Scientist: The target is the ribosomal protein eL8/eL30/eS12/Gadd45 domain-containing protein from the Terrabacteria group.

Its sequence is MNDWLKHLGLAYRAGKIVTGEDNIIYHIREKKVNLVIVATNASNNTKKKYFDKCSFYNIQCIEQGTIQDISHAIGKNNRVAVGVTDAGFAKGLLAKILK

The starting minibinder is SDEEARRLIRDVERDAGDPKAVKRHLDALLRYVLRNPGLDKVVSFSGITLVIVVRNAGPRATPEQIREFAERLLEAKTIGEINRAAKDFAMAAQ

This is the structural model for those sequences.
């Protein structure tokens, strides 16, 4: 498992990851999310929805990792996206992705 | 400084036709952004996004696509504009 996926799992266990479309969009609208990660193999409609919402609310949004990898890292199924709700974890995830 | 980060993005644009130069410039840009936490948020995320998106596209990205992407990131005033540039690049490089 890639280092950033191990770190995603740590963030999830620390209570700093929100999942579920309605929940993520709620946190985007409330500006309670620091970074949204959308799976690279999510549908174009799903990618558009998250990127459009993040763009409107000026939230950082990236495509990284597959649905399978993201889901496995947090012990869930079929997670097409996650919201990172802690600035420290968001910076750490970005640093590990870029390494 | 914000200007230095922008110069590093411009280096990627300038040398988009040389894959080895692009790799070196992306490494330099990444290093600079990570070592300079005081950068403007839009400038910082432009640099991060350029590195993530171009690395993820790999050989699928053409020099022209890389040049156009870097130019859009240099012109971006908001995180939203950066997000849209990244989405458009990812769609074009599929």
């Amino acid at each position: 498992m890639n280092d950033w996926l191990k770190h995603l799992g740590l963030a999830y266990r620390a209570g700093k990851i929100v999942t579920g479309e309605d929940n993520i969009i709620y946190h985007i609208r409330e500006k309670k999310v620091n970074l949204v990660i959308v799976a690279t193999n999510a549908s174009n409609n799903t990618k558009k929805k998250y990127f459009d919402k993040c763009s409107f609310y000026n939230i950082q949004c990236i495509e990284q990792g597959t649905i399978q990898d993201i889901s496995h890292a947090i012990g869930k199924n079929n997670r097409v996206a996650v919201g990172v709700t802690d600035a420290g974890f968001a910076k750490g995830l970005l640093a590990k992705i870029l390494k | 400084s914000d200007e230095e980060a922008r110069r590093l993005i411009r280096d990627v644009e300038r040398d988009a036709g040389d894959p080895k130069a692009v790799k070196r410039h992306l490494d330099a840009l990444l290093r600079y952004v990570l070592r300079n936490p005081g950068l403007d948020k839009v400038v910082s995320f432009s640099g991060i996004t350029l590195v993530i998106v171009v690395r993820n596209a790999g050989p699928r990205a053409t020099p022209e696509q890389i040049r156009e992407f870097a130019e859009r990131l240099l012109e971006a005033k908001t995180i939203g504009e950066i997000n849209r540039a990244a989405k458009d690049f990812a769609m074009a490089a599929q």

Colleague: The structures are computer models, and every effect on binding is predicted from them rather than measured.

Scientist: Binder L30 rests against target L98, and binder N56 hydrogen-bonds to target Q64 and the E63 backbone. So if I introduce L30V+N56S, does predicted binding go down?

Colleague: Yes, it drops sharply, and the start remains the running best. The variant cannot be placed reliably on the target, so its contacts are unknown. Both side chains are shorter and may fall short of their partners, but either could be responsible.

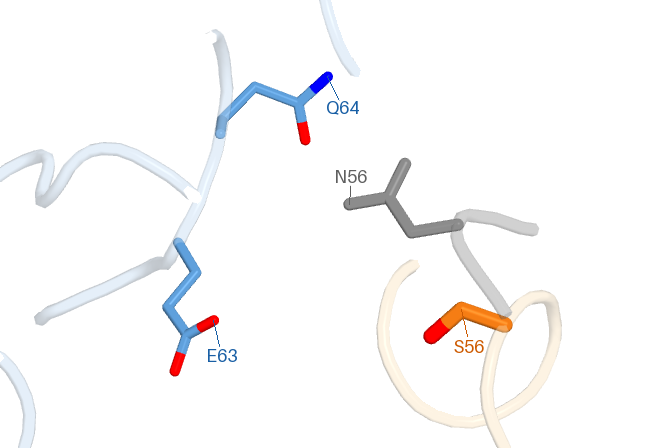
N56S beside target E63 and Q64, with the old side chain gray, the new one orange and target residues blue. The close-ups each come from a single predicted structure, whose polar contacts are dashed; the text goes by what most predictions agree on, which may be fewer bonds.

Scientist: Binder A86 has no stable contact. Binder K87 lies against target F51 and forms a salt bridge with D52, but sits near the target's positive K48. Is binding enhanced by A86S+K87H?

Colleague: Yes, greatly enhanced in the prediction, making this the running best. S86 grazes target F51, H87 packs against target K48 and F51, and binder Q94 and N83 gain contacts with target N44 and C61, respectively. Relieving the repulsion between lysines may outweigh the lost salt bridge, though S86 could also contribute.

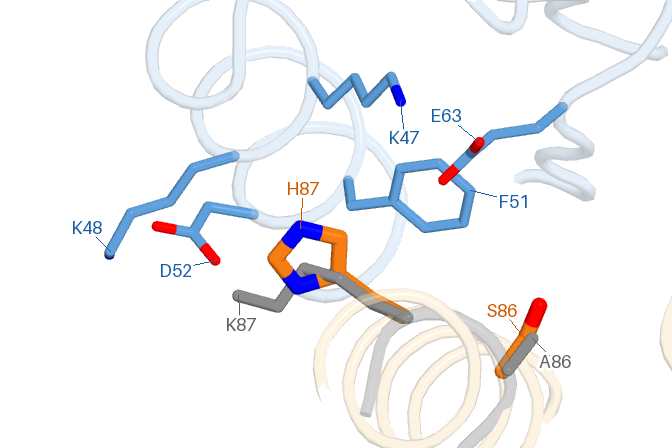
A86S+K87H with target K48, F51 and D52.

Scientist: Binder F45 packs against target Q60 and I62, and binder I48 against target L94 and L98. True or false: with F45H+I48F, the binder no longer binds as well as the running best.

Colleague: True, it is predicted to bind far less well. F48 keeps both leucine contacts. H45 hydrogen-bonds to target Q60 but leaves I62, and binder I79 loses target I59. Poorer hydrophobic cover of I62 is a plausible cause, as is the bulk of F48.

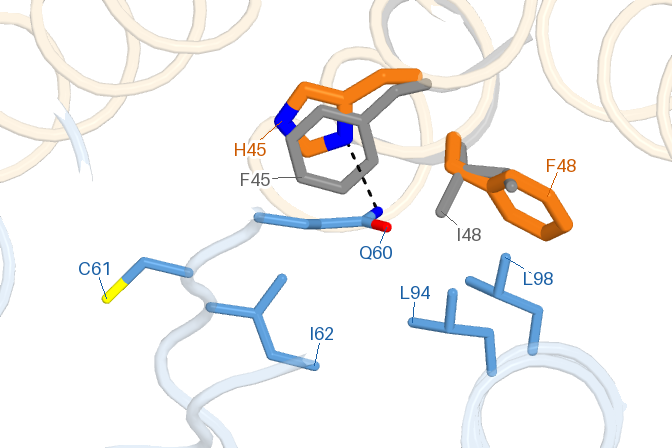
F45H+I48F with target Q60, I62, L94 and L98.

Scientist: Binder V53, in helix 3, makes no lasting contact with the target. Does V53Q enhance binding?

Colleague: Yes, predicted binding improves, and Q53 joins the running best. It only brushes target E63. A longer, polar side chain may suit that charged neighbour, but so light a contact explains little.

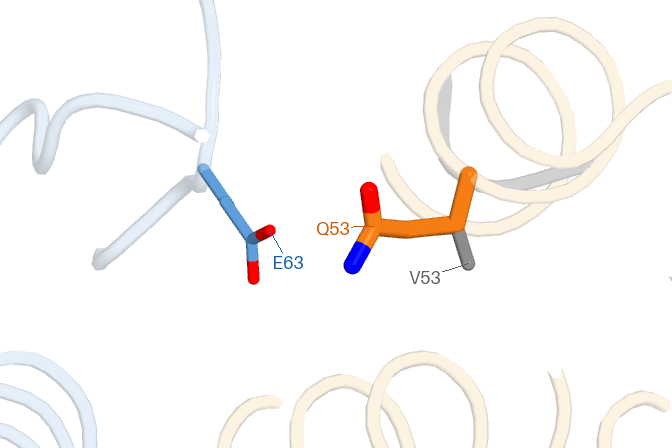
V53Q beside target E63.

Scientist: Next to that glutamine and its light contact, binder I52 sits against target I62, I97 and L98. If I introduce I52R+Q53N, does binding go down?

Colleague: Yes, the predicted drop is large. R52 keeps those contacts and hydrogen-bonds to target Q64 and the E63 backbone, while binder N56 loses those very bonds. N53 makes no stable contact. Arginine probably competes with N56 while bringing charge into a hydrophobic patch, although the shorter N53 may also cost something.

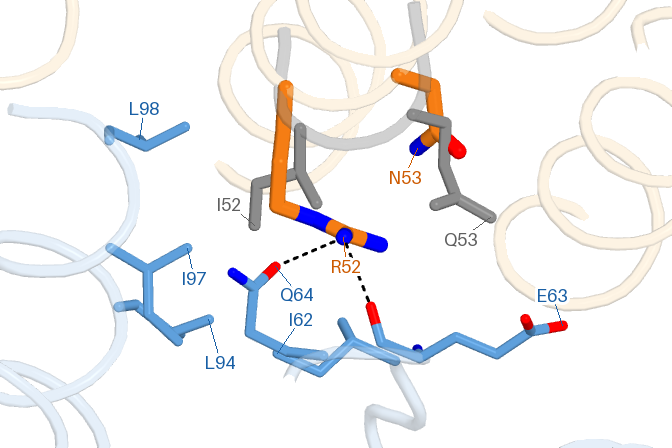
I52R+Q53N with target I62, E63, Q64, I97 and L98.

Scientist: Take binder F45 alone, on target Q60 and I62. True or false: F45Q binds less well than the running best.

Colleague: True, much less well in the model. Q45 touches and hydrogen-bonds to target Q60 but loses I62, and binder I48 loses target L94. The new bond apparently cannot repay the lost nonpolar packing.

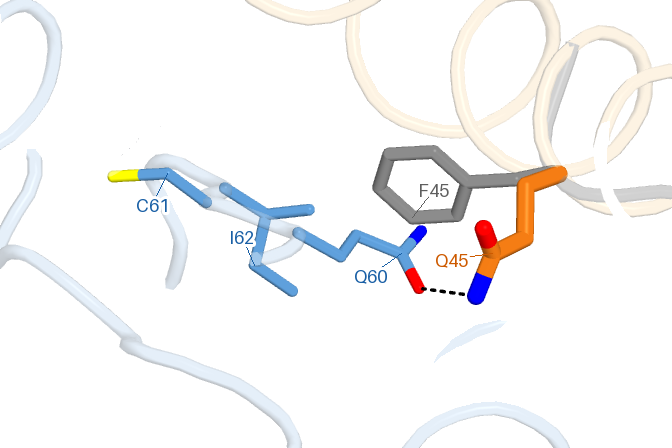
F45Q with target Q60, C61 and I62.

Scientist: Binder R84, in helix 5, leans on target S55. Is binding enhanced by R84V?

Colleague: No, predicted binding is greatly diminished. V84 hardly reaches S55. Valine is short, and its branching near the backbone suits helices poorly, either of which may matter. The small contact change alone does not explain so large a loss.

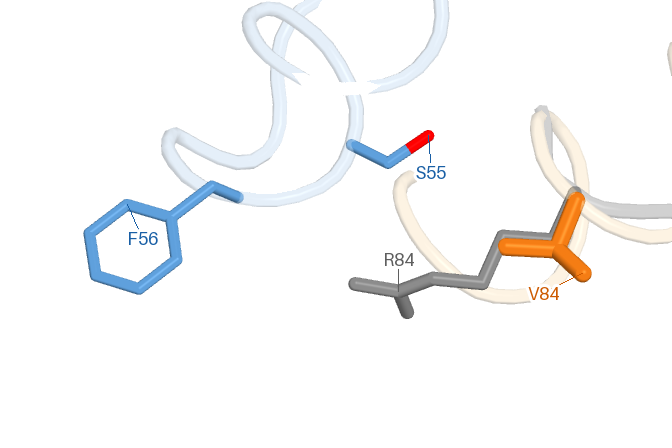
R84V with target S55 and F56.

Scientist: Suppose I introduce F45H+R84L, replacing the ring on target Q60 and I62 and the arginine on target S55. Does binding go down?

Colleague: Yes, computed binding falls steeply. H45 again bonds to target Q60 and gives up I62. L84 keeps contact with target S55, though binder N83 loses it. This resembles the other polar replacements of F45, so the leucine's own effect is unclear.

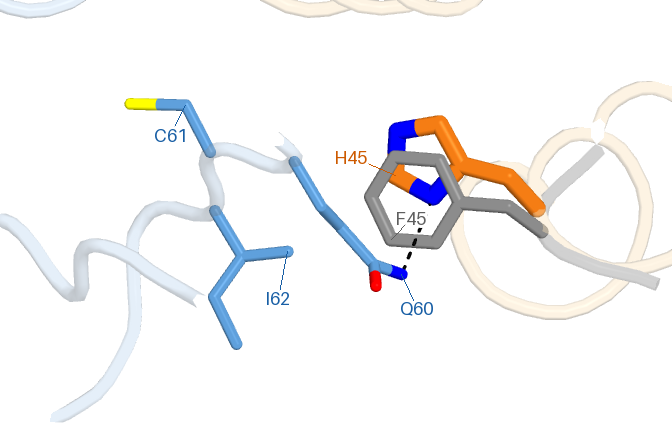
F45H with target Q60, C61 and I62.

Scientist: Binder F45 and I52 share target I62, with F45 also on target Q60 and I52 on target I97 and L98. True or false: F45Q+I52Q falls short of the running best.

Colleague: True, by a wide predicted margin. Neither glutamine touches I62. Q45 bonds to target Q60, while Q52 keeps target L98, loses I97 and takes over the hydrogen bonds of binder N56, as arginine did. Polar side chains at 52 seem drawn to N56's partners, but F45Q is already very costly alone.

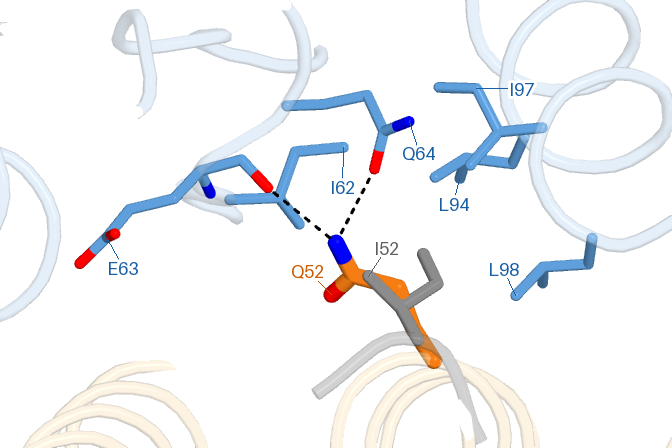
I52Q with target I62, E63, Q64, I97 and L98.

Scientist: The backbone of binder G80 hydrogen-bonds to target N58. Does G80A lower binding?

Colleague: Yes, it drops in the prediction. A80 keeps the bond and packs against target S55, but binder N83 and R84 both lose S55. The added methyl group may hold that part of helix 5 away from the target.

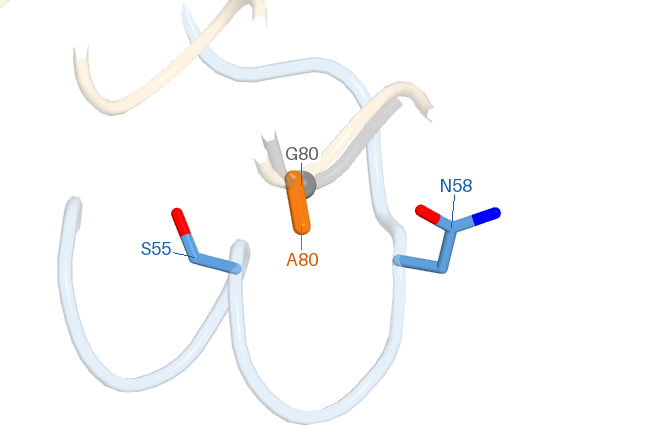
G80A with target S55 and N58.

Scientist: Binder A90 just grazes target E63, and binder M91 lies against target N44. Is binding enhanced by A90V+M91A?

Colleague: No, it is predicted to be much weaker. V90 packs against target E63, and binder Q53 bonds to that residue's backbone, but A91 has no stable contact. Losing the long methionine may outweigh those gains, though the substitutions are not separated here.

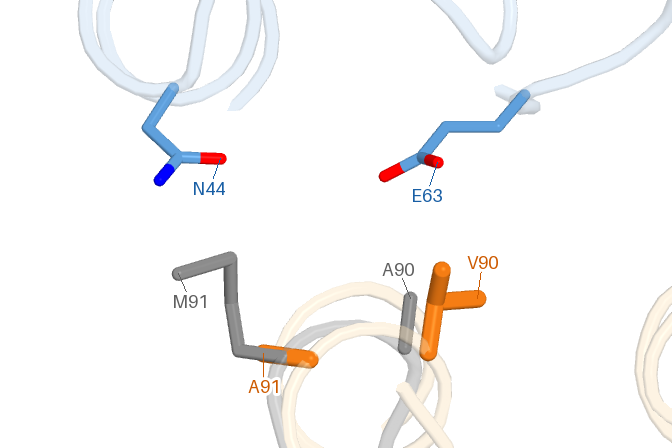
A90V+M91A with target N44 and E63.

Scientist: Back to binder F45, covering target Q60 and I62. True or false: with F45N, the binder no longer matches the running best.

Colleague: True, modelled binding is far poorer. N45 bonds to target Q60 without reaching I62, binder I48 loses target L94, and binder N83 loses target S55. Histidine, glutamine and asparagine all abandon I62, suggesting that this site needs a large hydrophobic group.

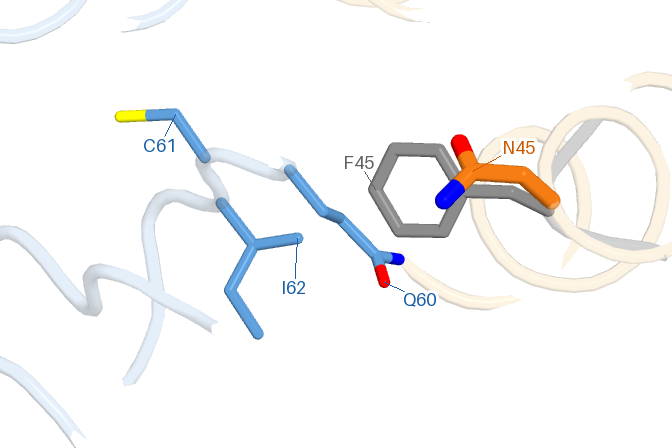
F45N with target Q60, C61 and I62.

Scientist: The binder's terminal Q94 hydrogen-bonds to target N44. If I introduce Q94Y, does binding go down?

Colleague: Yes, heavily, according to the prediction. Y94 loses that bond and only skims target E63, while binder H87 loses a contact with target K47. The flexible amide probably secures the binder's end in a way the bulky ring cannot.

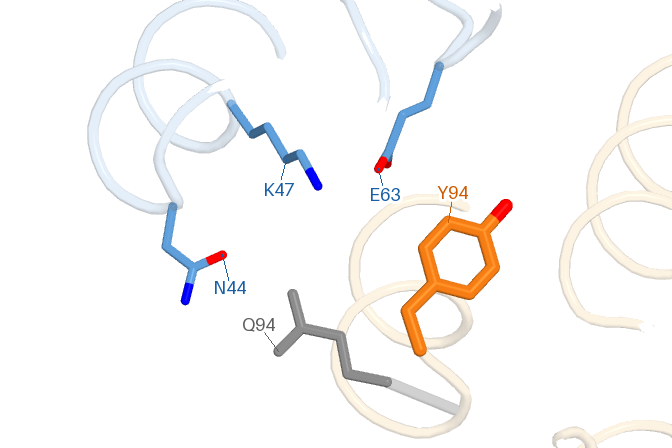
Q94Y with target N44, K47 and E63.

Scientist: In the running best, binder H87 touches target K47 and F51, and binder A90 scarcely reaches target E63. Is binding enhanced by H87Y+A90I?

Colleague: Yes, enhanced in the model, and this becomes the running best. Y87 packs against target K47, K48 and F51, and I90 against target F51 and E63. Binder Q53 bonds to the E63 backbone, binder M91 shifts from target N44 to K47, and binder I52 loses target I62. Fuller cover of F51 may explain the pair's gain.

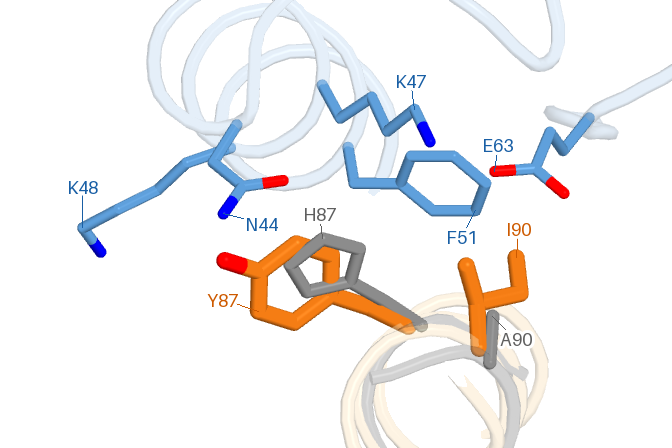
H87Y+A90I with target K47, K48, F51 and E63.

Scientist: Binder Y87 now spans target K47, K48 and F51. True or false: Y87L binds less well than the running best.

Colleague: False; it is expected to bind about as well, so Y87 stays. L87 keeps all three contacts, binder I52 regains target I62, and binder M91 adds target N44 and K48. An aromatic ring seems unnecessary here.

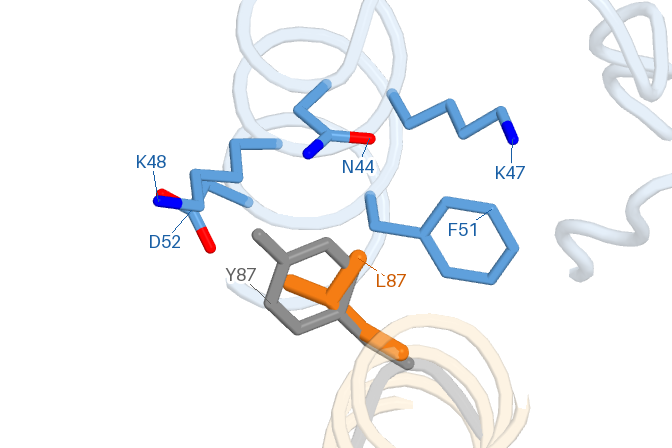
Y87L with target K47, K48 and F51.

Scientist: Binder N83 touches target S55 and hydrogen-bonds to the target backbone at I59 and C61, while binder Q94 bonds to target N44. Does binding go down with N83F+Q94M?

Colleague: Yes, predicted binding drops sharply, and no dependable arrangement emerges to show new contacts. Phenylalanine cannot make asparagine's side-chain hydrogen bonds and may be too large for the site. Losing the Q94 amide could hurt too.

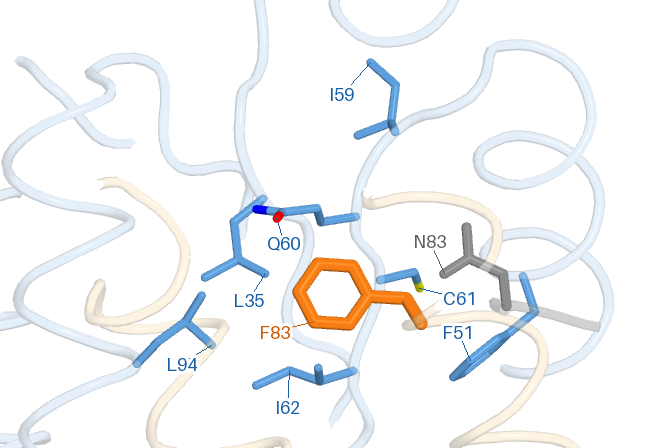
N83F laid onto the earlier design's pose, with target F51, I59, Q60 and C61.

Scientist: Is binding enhanced by Y87E, which puts an acid where the binder's tyrosine meets target K47, K48 and F51?

Colleague: No, it is essentially unaltered in the prediction, and Y87 stays. E87 keeps target F51, stops packing against the lysines and sits near the target's negative D52. Binder M91 regains target N44. Attraction to the nearby lysines might offset the repulsion and lost packing.

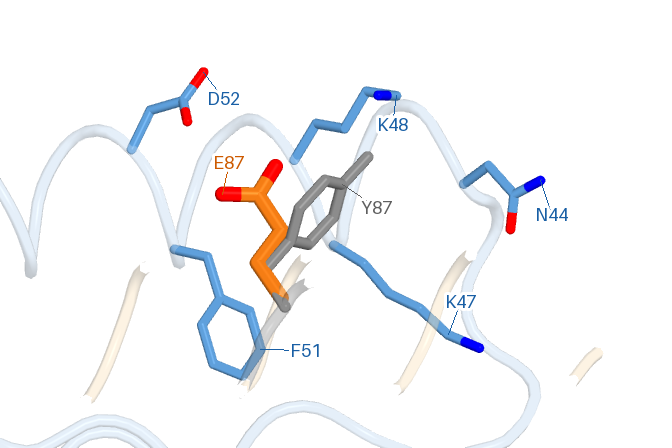
Y87E with target K47, K48, F51 and D52.

Scientist: Binder T78, in a loop, brushes target N58. Binder I79 bonds to N58 through its backbone and packs along target N58, I59 and Q60. True or false: T78H+I79H binds less well than the running best.

Colleague: True, far less well in the model. Neither histidine holds a stable contact, and binder M91 loses target K47. The isoleucine probably anchors this end of helix 5, although T78H may share the blame.

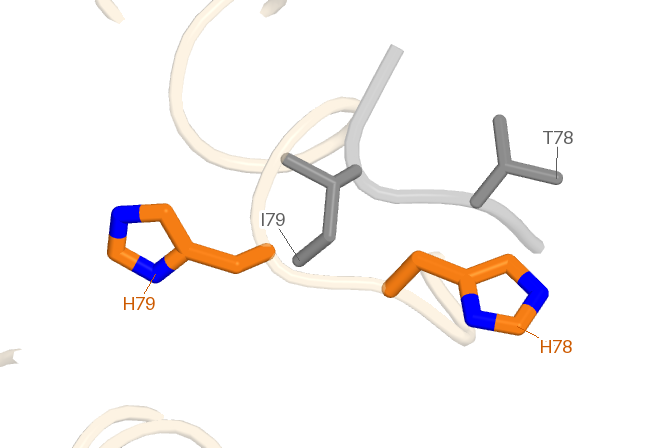
T78H+I79H, with the old binder laid onto the new pose and no target residue close enough to draw.

Scientist: If I introduce Y87F, removing the hydroxyl from the ring on target K47, K48 and F51, does binding go down?

Colleague: No, predicted binding holds steady, and the running best is unchanged. F87 keeps all three contacts, and binder M91 regains target N44. The hydroxyl appears dispensable.

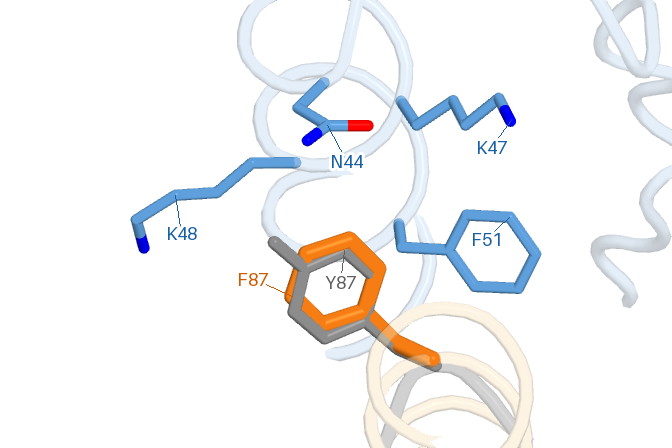
Y87F with target K47, K48 and F51.

Scientist: Which design ranks highest overall?

Colleague: The one carrying V53Q+A86S+K87Y+A90I relative to the start. It is predicted to bind far better than the start, with a confidently modelled interface.

Its sequence is SDEEARRLIRDVERDAGDPKAVKRHLDALLRYVLRNPGLDKVVSFSGITLVIQVRNAGPRATPEQIREFAERLLEAKTIGEINRASYDFIMAAQ

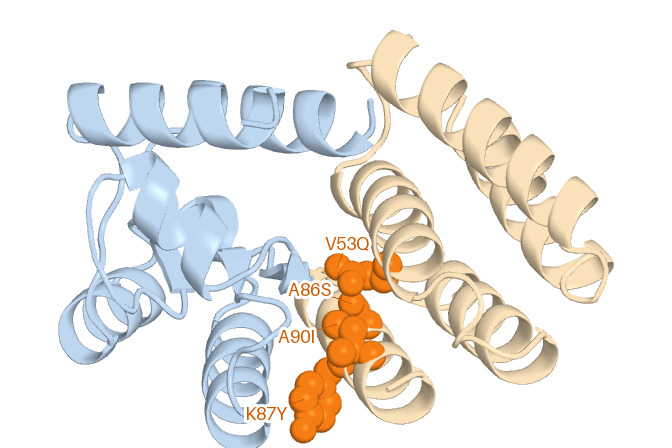
The whole final complex, with the target pale blue, the binder pale orange and side chains that differ from the start as orange spheres.

Scientist: What does this target want from a binder?

Colleague: The predictions favor hydrophobic side chains over the target's I62 and the helix carrying its L94, I97 and L98. The evidence is clearest for binder F45, while binder L30, I48 and I52 are changed only in pairs. They also favor keeping the small amides of binder N56 and N83, which bond to the target's backbone, and glutamines at binder positions 53 and 94.

Along binder helix 5, they favor tiny G80 and long R84 and, on paired evidence, nonpolar I79, I90 and M91. Binder position 87, beside target F51, is tolerant: tyrosine, phenylalanine, leucine and glutamate fare alike, though positive charge near target K48 is probably best avoided. Above all, the predictions argue against trading hydrophobic packing for an extra hydrogen bond, or adding a contact that displaces a neighbour's.